# Mutating a minibinder against a DUF971 domain-containing protein

The target is a DUF971 domain-containing protein from an Ignavibacteria bacterium.

Target sequence: MAPIQIKIKEKKYLYIKWQDSTESSVRLTSLRRICPCAMCSEERLKQGKDYIPIYNDDQVAVLNVKMVGYYGINVHWKDGHKLGIYEYDLLRRIAEQQR

Starting binder sequence: SAEEERERIIEAVAKAAGVSKEEVLEKYEKIFGGPKDDPDPPLIAIALAREIAKEKGVSKSEAVKIARKLAEDLEFSEEEAKQAEYFILRGLRQ

In silico complex, binder last:
């Protein structure tokens, strides 16, 4: 199910309104922690299972969000990470876990 | 041009994955909807290759070969090449 609206709220949340009119908010720190790009995956592996990330401001600041058709979103983080595609099913699962 | 970039992507994915251009075009329309989609070209190619590799049920070694051929033919940066390998392999767990 694709969203009908996506925006960044308060520099803290990714807001999603879905086609069924339900709404989700995902903390940008949570979104960064699960970023599905190779660079973020390598960082998570280096830190191990018990790490608690301390992000600087650029790591959780979003420069751009682009919808990738019916597939997902691409997020360009201010620190230069820009290759992650979050599939819509992944976004829904994260949002449900936060609620 | 946008049309030339799209055709280059379709051809590169078809060649890397060993499928017809028709099959790649069908997947393109399903994922992005129409010829005016505007995601960055490397991400388009990677997503197409991932979905085709997943549908075909290729081995992990074949997925790496697909990712590397795609990166070579479309002249990916080092970061884009790593992403192609990572993202395509990640899709095989389905």
């Amino acid at each position: 199910m694709a969203p009908i609206q996506i925006k960044i709220k308060e520099k803290k949340y990714l807001y999603i309104k879905w086609q069924d009119s339900t709404e989700s908010s995902v903390r940008l720190t949570s979104l960064r922690r699960i970023c599905p790009c190779a660079m973020c995956s390598e960082e998570r592996l280096k830190q191990g299972k018990d790490y608690i990330p301390i992000y600087n401001d650029d790591q959780v600041a979003v420069l751009n969000v682009k919808m990738v058709g019916y597939y997902g979103i691409n997020v360009h983080w201010k620190d230069g990470h820009k290759l992650g595609i979050y599939e819509y099913d992944l976004l829904r699962r994260i949002a449900e876990q936060q609620r | 041009s946008a049309e030339e970039e799209r055709e280059r992507i379709i051809e590169a994915v078809a060649k890397a994955a060993g499928v017809s251009k028709e099959e790649v075009l069908e997947k393109y329309e399903k994922i992005f909807g129409g010829p005016k989609d505007d995601p960055d070209p490397p991400l388009i190619a990677i997503a197409l290759a991932r979905e085709i590799a997943k549908e075909k049920g290729v081995s992990k070694s074949e997925a790496v070969k697909i990712a590397r051929k795609l990166a070579e033919d479309l002249e990916f940066s080092e970061e884009e090449a790593k992403q192609a390998e990572y993202f395509i392999l990640r899709g095989l767990r389905q």

Every structure and binding effect described here is predicted by computation, not measured.

## Round 1: Gln83 to Glu and Tyr86 to Phe

Mutating Gln83 to Glu and Tyr86 to Phe, both in binder helix 5, leaves predicted affinity about the same. Gln83 hydrogen-bonds to the target backbone at Pro36, Ala38 and Leu83. Glutamate, lacking the amide donor, keeps only the Ala38 bond but still rests against target Cys37 and Leu83. Phe86 retains most of the tyrosine's packing, and a new salt bridge from binder Lys82 to target Glu42 may offset the losses. The starting design remains the parent, the design to which new mutations are applied.

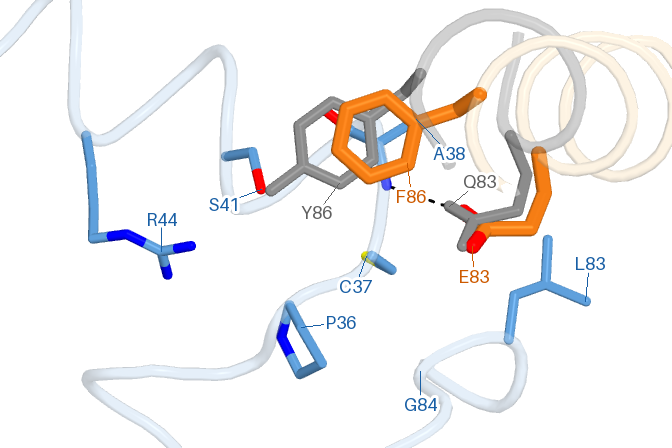
Gln83 to Glu and Tyr86 to Phe, with old side chains gray, new ones orange, and target residues including Pro36, Ala38 and Leu83 blue. Dashes in these pictures mark polar contacts in a single prediction; the text follows the consensus of the predictions, so the two can differ.

## Round 2: Asp40 to Asn

Changing Asp40 to Asn in a binder loop makes little difference to predicted binding. The aspartate forms a salt bridge with target Lys66, whereas the neutral amide finds no lasting partner. The bridge therefore seems to contribute little, as is common where water competes for charges. The mutation is not kept.

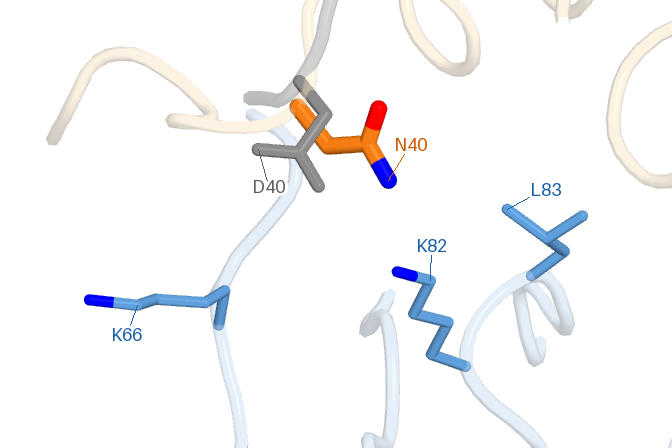
Asp40 to Asn, with target Lys66, Lys82 and Leu83.

## Round 3: Leu43 to Met and Gln83 to Leu

With Leu43 to Met in helix 3 and Gln83 to Leu, the binder is predicted to bind far worse. In the parent, Leu43 lies against target Asn74, Leu83 and Ile85. The mutant cannot be placed reliably on the target, so its contacts are unknown. A leucine side chain cannot make glutamine's hydrogen bonds, and methionine is more flexible than leucine, so either mutation could be responsible. Both are dropped.

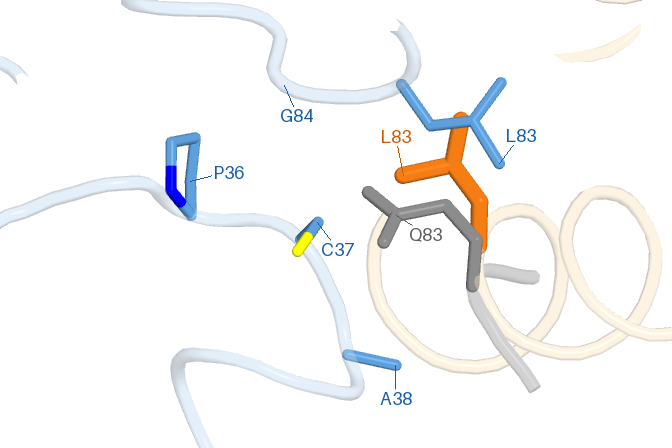
Gln83 to Leu, with target Pro36, Cys37, Ala38 and Leu83.

## Round 4: Arg50 to Ala

Predicted affinity holds steady on mutating Arg50 to Ala in binder helix 3. The salt bridge to target Glu87 disappears, as does the hydrogen bond from binder Glu51 to target Tyr71, while binder Asp37 gains one to the backbone of target Met67. This charge pair also appears dispensable, but the parent is retained.

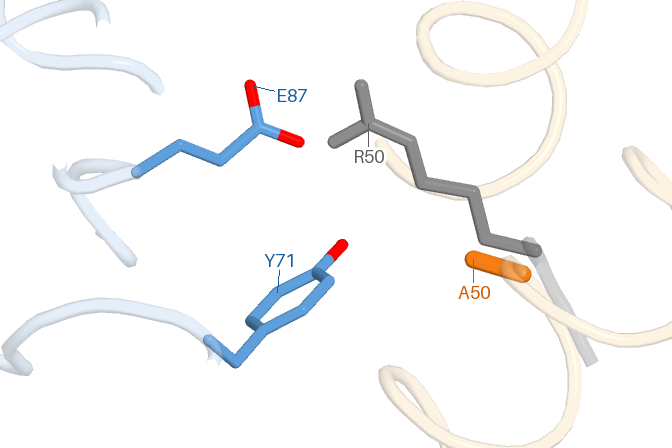
Arg50 to Ala, beside target Tyr71 and Glu87.

## Round 5: Lys30 to Arg

Lys30 to Arg, in binder helix 2, gives a comparable predicted binder. Both side chains are long and positive, and both only graze target Tyr70, so the interface has little to distinguish them by. Lysine stays.

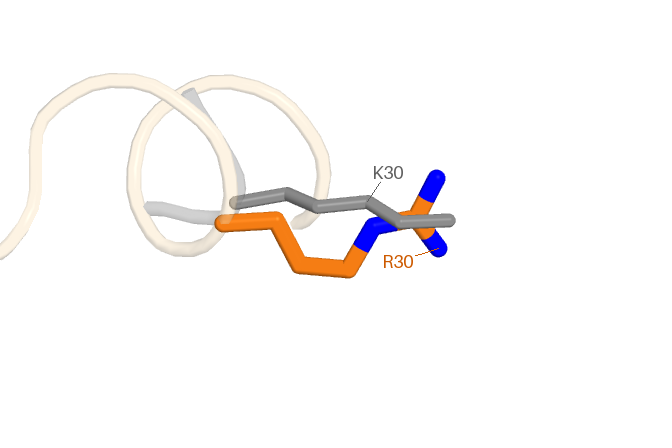
Lys30 to Arg, with no target residue near enough to draw.

## Round 6: Leu43 to Ile

The binder is predicted to bind about equally well after Leu43 to Ile. Isoleucine meets the same target residues, Asn74, Leu83 and Ile85, suggesting that this patch accepts either branched hydrocarbon. Without a gain, the parent keeps its leucine.

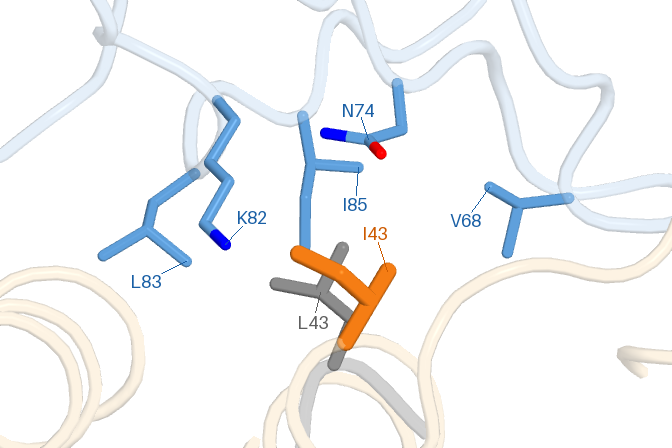
Leu43 to Ile, among target Val68, Asn74, Leu83 and Ile85.

## Round 7: Tyr86 to Ser

Shortening binder Tyr86 to Ser has no clear effect on predicted affinity. The ring covers target Pro36, Cys37, Ala38 and Ser41, while serine hardly reaches Ala38. Neighbors may compensate: binder Arg90 hydrogen-bonds to the backbone of target Pro36, and binder Lys82 pairs with target Glu42. The parent is unchanged.

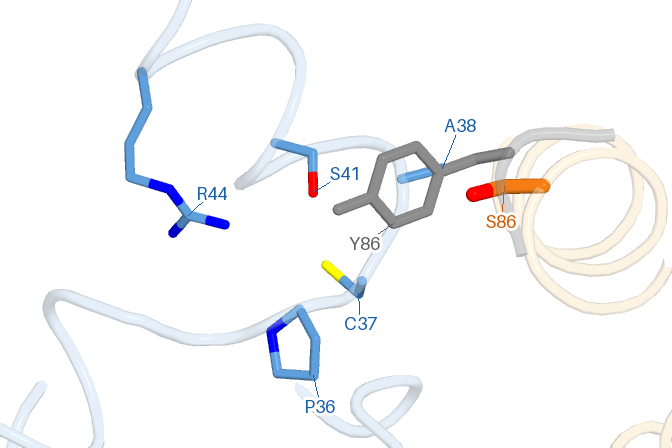
Tyr86 to Ser, facing target Pro36, Cys37, Ala38 and Ser41.

## Round 8: Lys30 to Ser and Gln83 to Glu

Combining Lys30 to Ser with Gln83 to Glu is predicted neither to improve nor to impair binding. Binder position 30 remains at the fringe of target Tyr70. Binder Glu83 behaves as in round 1, keeping its packing and its bond to target Ala38, and binder Lys82 again pairs with target Glu42. Glutamate seems tolerated here, but neither mutation is carried forward.

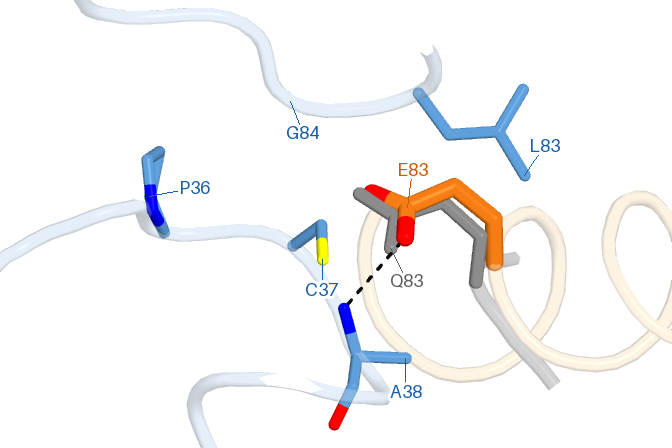
Gln83 to Glu, with target Pro36, Cys37, Ala38 and Leu83.

## Round 9: Ile31 to Leu

Predicted affinity increases with Ile31 to Leu in binder helix 2. Isoleucine leans on target Tyr71 and shares a main-chain hydrogen bond with target Tyr70. Leucine instead settles against target Gly69 and Tyr70, and binder Glu51 moves its hydrogen bond from Tyr71 to Tyr70. Leucine branches one carbon farther from the backbone, which may fit this target loop better. This design becomes the parent.

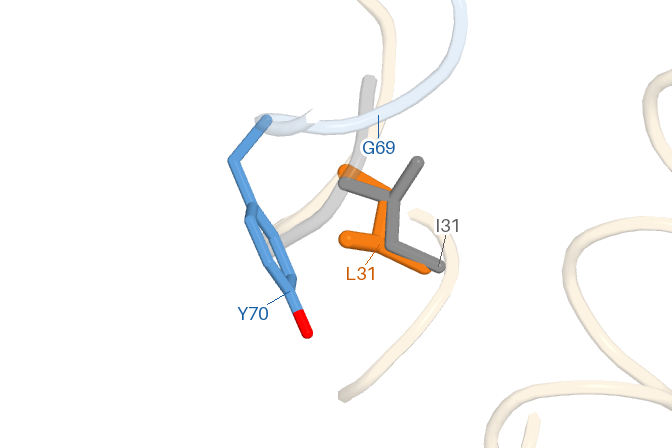
Ile31 to Leu near target Gly69 and Tyr70, with the old binder superimposed on the new pose.

## Round 10: Leu31 to Thr and Phe32 to Ala

Leu31 to Thr together with Phe32 to Ala makes a much poorer predicted binder. Threonine trades the packing against target Gly69 and Tyr70 for a main-chain hydrogen bond with Gly69, and alanine loses the ring's contact with target Val68. Removing nonpolar bulk from binder helix 2 is the likely cause, though each mutation's share is unknown. Both are discarded.

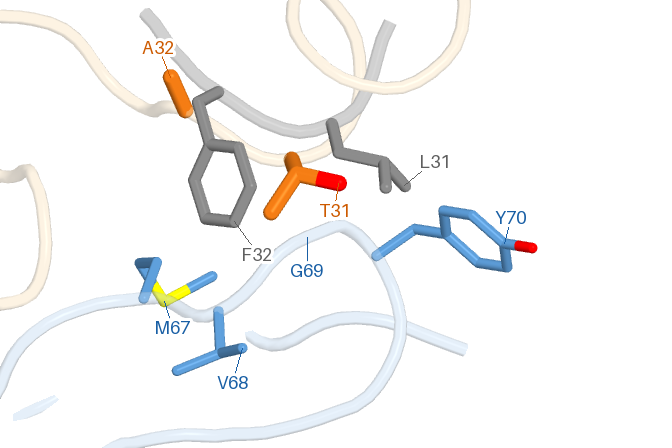
Leu31 to Thr and Phe32 to Ala, along target Met67, Val68, Gly69 and Tyr70.

## Round 11: Leu43 to His and Ala47 to Val

Predicted affinity decreases sharply with Leu43 to His and Ala47 to Val in binder helix 3. Histidine keeps contact with target Asn74 and Ile85 but loses Leu83, while valine presses on target Tyr71, which alanine only skims. Binder Leu31 also loses its packing against target Gly69 and Tyr70, suggesting that the disturbance spreads. The parent stands.

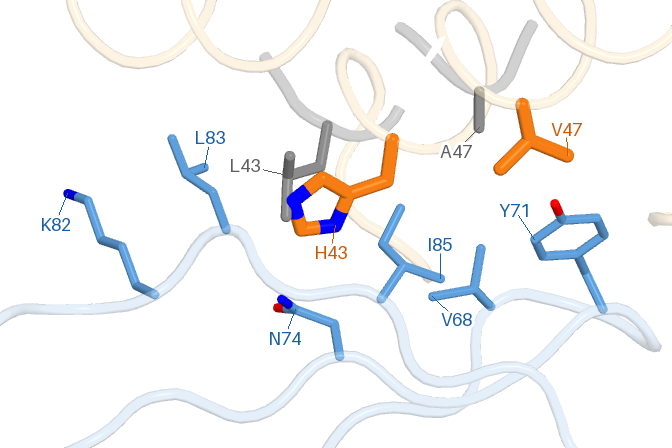
Leu43 to His and Ala47 to Val, with target Tyr71, Asn74, Leu83 and Ile85.

## Round 12: Leu43 to His

On its own, binder Leu43 to His is predicted to impair binding severely. Histidine touches the same target residues as leucine and adds hydrogen bonds to target Asn74 and the backbone of target Lys82, yet binder Leu31 again loses its packing. The new bonds may not repay that loss and the cost of stripping water from a polar ring. Leucine is retained.

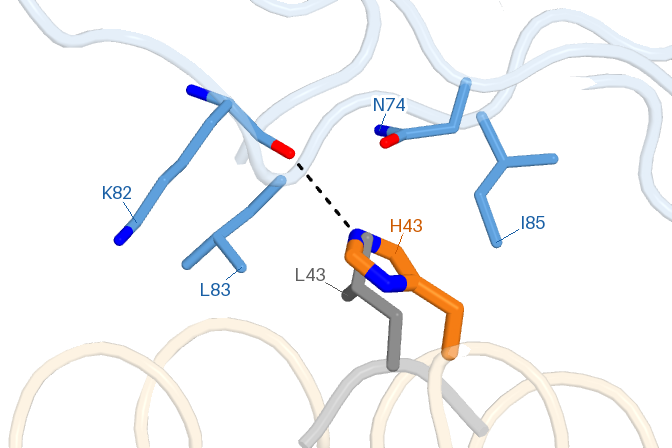
Leu43 to His, among target Asn74, Lys82, Leu83 and Ile85.

## Round 13: Phe32 to Ala and Phe87 to Val

A binder carrying Phe32 to Ala and Phe87 to Val is predicted to bind much worse. Phe32 covers target Val68, and Phe87, in helix 5, lies against target Tyr71 and Ile85. Alanine merely brushes target Gly69, and valine holds no stable contact. The smaller side chains probably leave nonpolar surface uncovered, but their effects cannot be separated. Both rings stay.

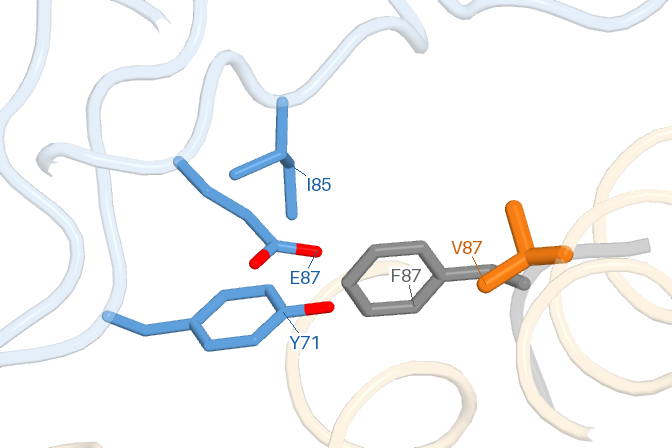
Phe87 to Val, opposite target Tyr71, Ile85 and Glu87.

## Round 14: Tyr86 to His

Mutating binder Tyr86 to His is predicted to improve binding. Histidine gives up tyrosine's packing and hydrogen bond with target Ser41, stays against Cys37 and Ala38, and bonds to the backbone of target Pro36. A compact ring that both packs and donates this bond may be the advantage, since neither phenylalanine nor serine does both. His86 joins Leu31 in the new parent.

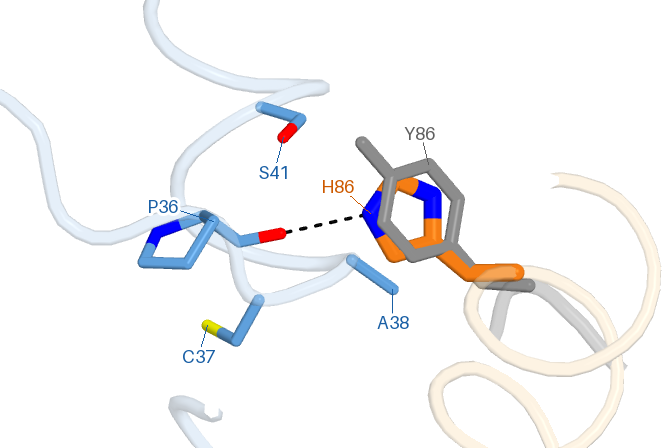
Tyr86 to His, beside target Pro36, Cys37, Ala38 and Ser41.

## Round 15: Lys36 to Leu and Asp38 to Gln

Lys36 to Leu and Asp38 to Gln, in the binder loop before helix 3, decrease predicted affinity. Position 36 rests on target Met67 before and after, and position 38 remains in only glancing contact with target Lys66 and Met67. The contacts do not explain the decline, and the pair is dropped.

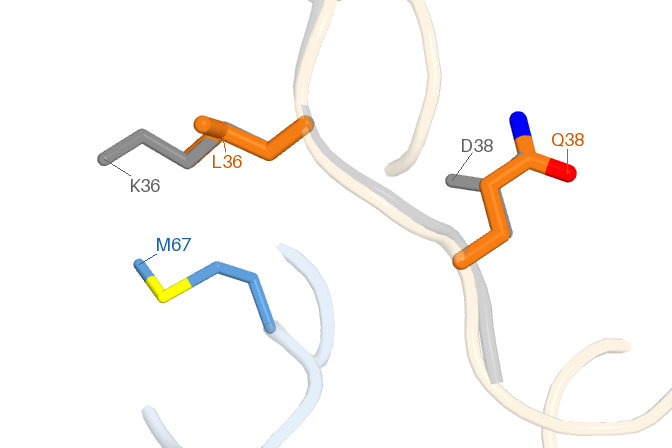
Lys36 to Leu and Asp38 to Gln, near target Met67.

## Round 16: Asp38 to Leu and Asp40 to Ser

In the same binder loop, Asp38 to Leu with Asp40 to Ser yields a better predicted binder. Leu38 only grazes target Lys66, much as the aspartate does, and Ser40 loses a marginal contact with target Lys82. No new contact accounts for the gain. Removing negative charge or changing the loop's preferred shape might contribute, and both mutations pass into the parent together.

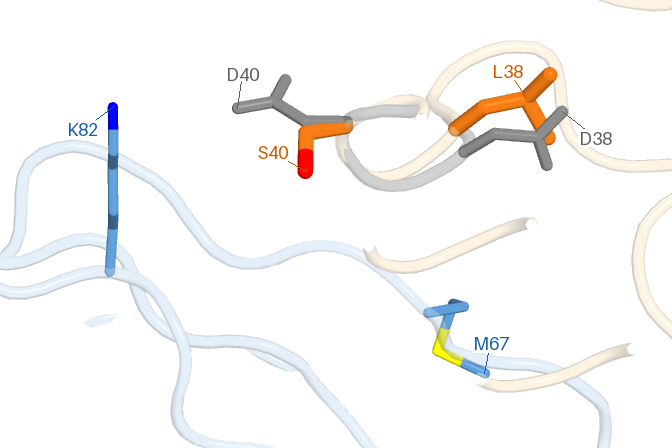
Asp38 to Leu and Asp40 to Ser, with target Met67 and Lys82.

## Round 17: Leu43 to His and Ala47 to Val

Applied to the updated parent, Leu43 to His and Ala47 to Val greatly decrease predicted affinity. Histidine hydrogen-bonds to target Asn74 and shifts from target Leu83 to Ile85, while valine reaches target Tyr71. Binder Lys30 and Leu31 both lose their packing against target Tyr70. The revised loop does not rescue this pair, which is set aside.

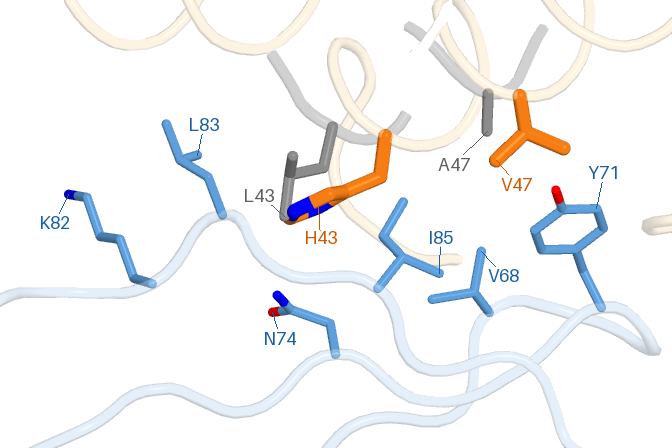
Leu43 to His and Ala47 to Val, facing target Tyr71, Asn74, Leu83 and Ile85.

## Round 18: Leu38 to Gln and Leu43 to His

Leu38 to Gln plus Leu43 to His produces a far poorer predicted binder. The backbone of binder Gln38 hydrogen-bonds to target Lys66, and histidine bonds to target Asn74 and Lys82 as in round 12. Meanwhile, binder Lys30, Leu31 and Pro39 each lose packing. Histidine is the likelier cause, given its earlier effect alone. Neither mutation is kept.

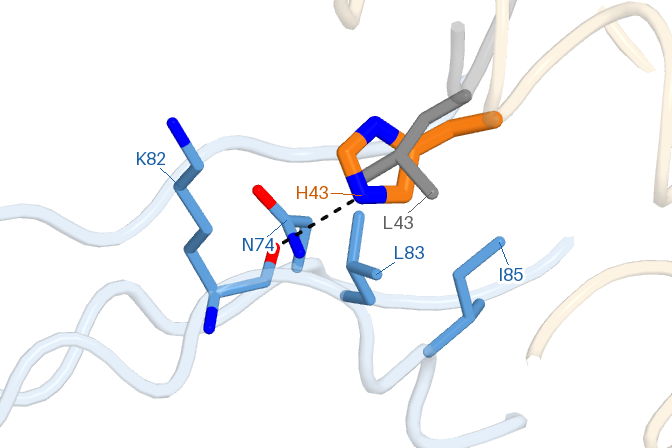
Leu43 to His, with target Asn74, Lys82, Leu83 and Ile85.

## Round 19: Leu31 to Ile

Reverting binder Leu31 to Ile is predicted to impair binding greatly. Close packing against target Gly69 and Tyr70 gives way to faint contact with these residues and Tyr71, and binder Lys30 also slips off Tyr70. Because the side chains are isomers, this supports the inference from round 9 that shape matters here. Leucine remains.

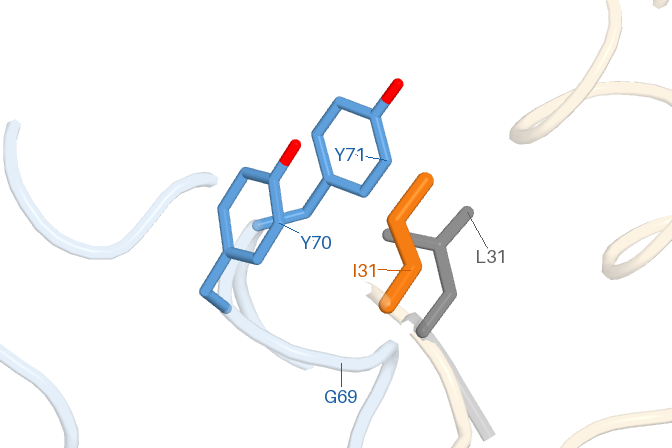
Leu31 to Ile, beside target Gly69, Tyr70 and Tyr71.

## What this target wants from a binder

The best design is the parent from round 16, carrying Ile31 to Leu, Asp38 to Leu, Asp40 to Ser and Tyr86 to His. It is predicted to bind far better than the starting design, and its interface is modelled with confidence.

Final binder sequence: SAEEERERIIEAVAKAAGVSKEEVLEKYEKLFGGPKDLPSPPLIAIALAREIAKEKGVSKSEAVKIARKLAEDLEFSEEEAKQAEHFILRGLRQ

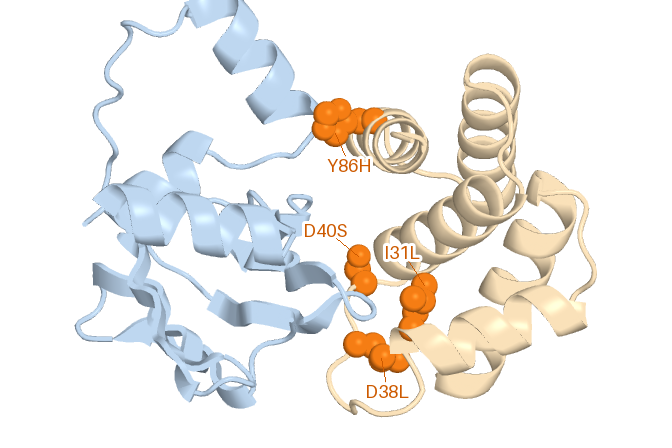
The final complex, with the target pale blue, the binder pale orange, and side chains that differ from the start as orange spheres.

The predictions favor well-fitted nonpolar side chains across much of the interface. These are leucine at binder position 31 against target Gly69 and Tyr70, and leucine or isoleucine at position 43 against target Asn74 and Leu83. They also favor keeping binder Phe32 on target Val68 and binder Phe87 on target Tyr71 and Ile85, although that evidence comes only from paired mutations.

Along the target backbone from Pro36 to Ala38, the predictions favor side chains that both pack and hydrogen-bond: histidine at binder position 86, and glutamine or glutamate at 83. The binder loop fares better with Leu38 and Ser40 together, for unclear reasons. Binder position 30 tolerates substitution, and the starting salt bridges from positions 40 and 50 appear optional.

The changes to avoid are histidine at binder position 43, isoleucine at 31, and paired mutations that shrink the phenylalanines. Met43 with Leu83, and Leu36 with Gln38, are also unfavorable binder combinations. Added hydrogen bonds are no guarantee of better predicted binding, especially when nonpolar packing is lost along the way.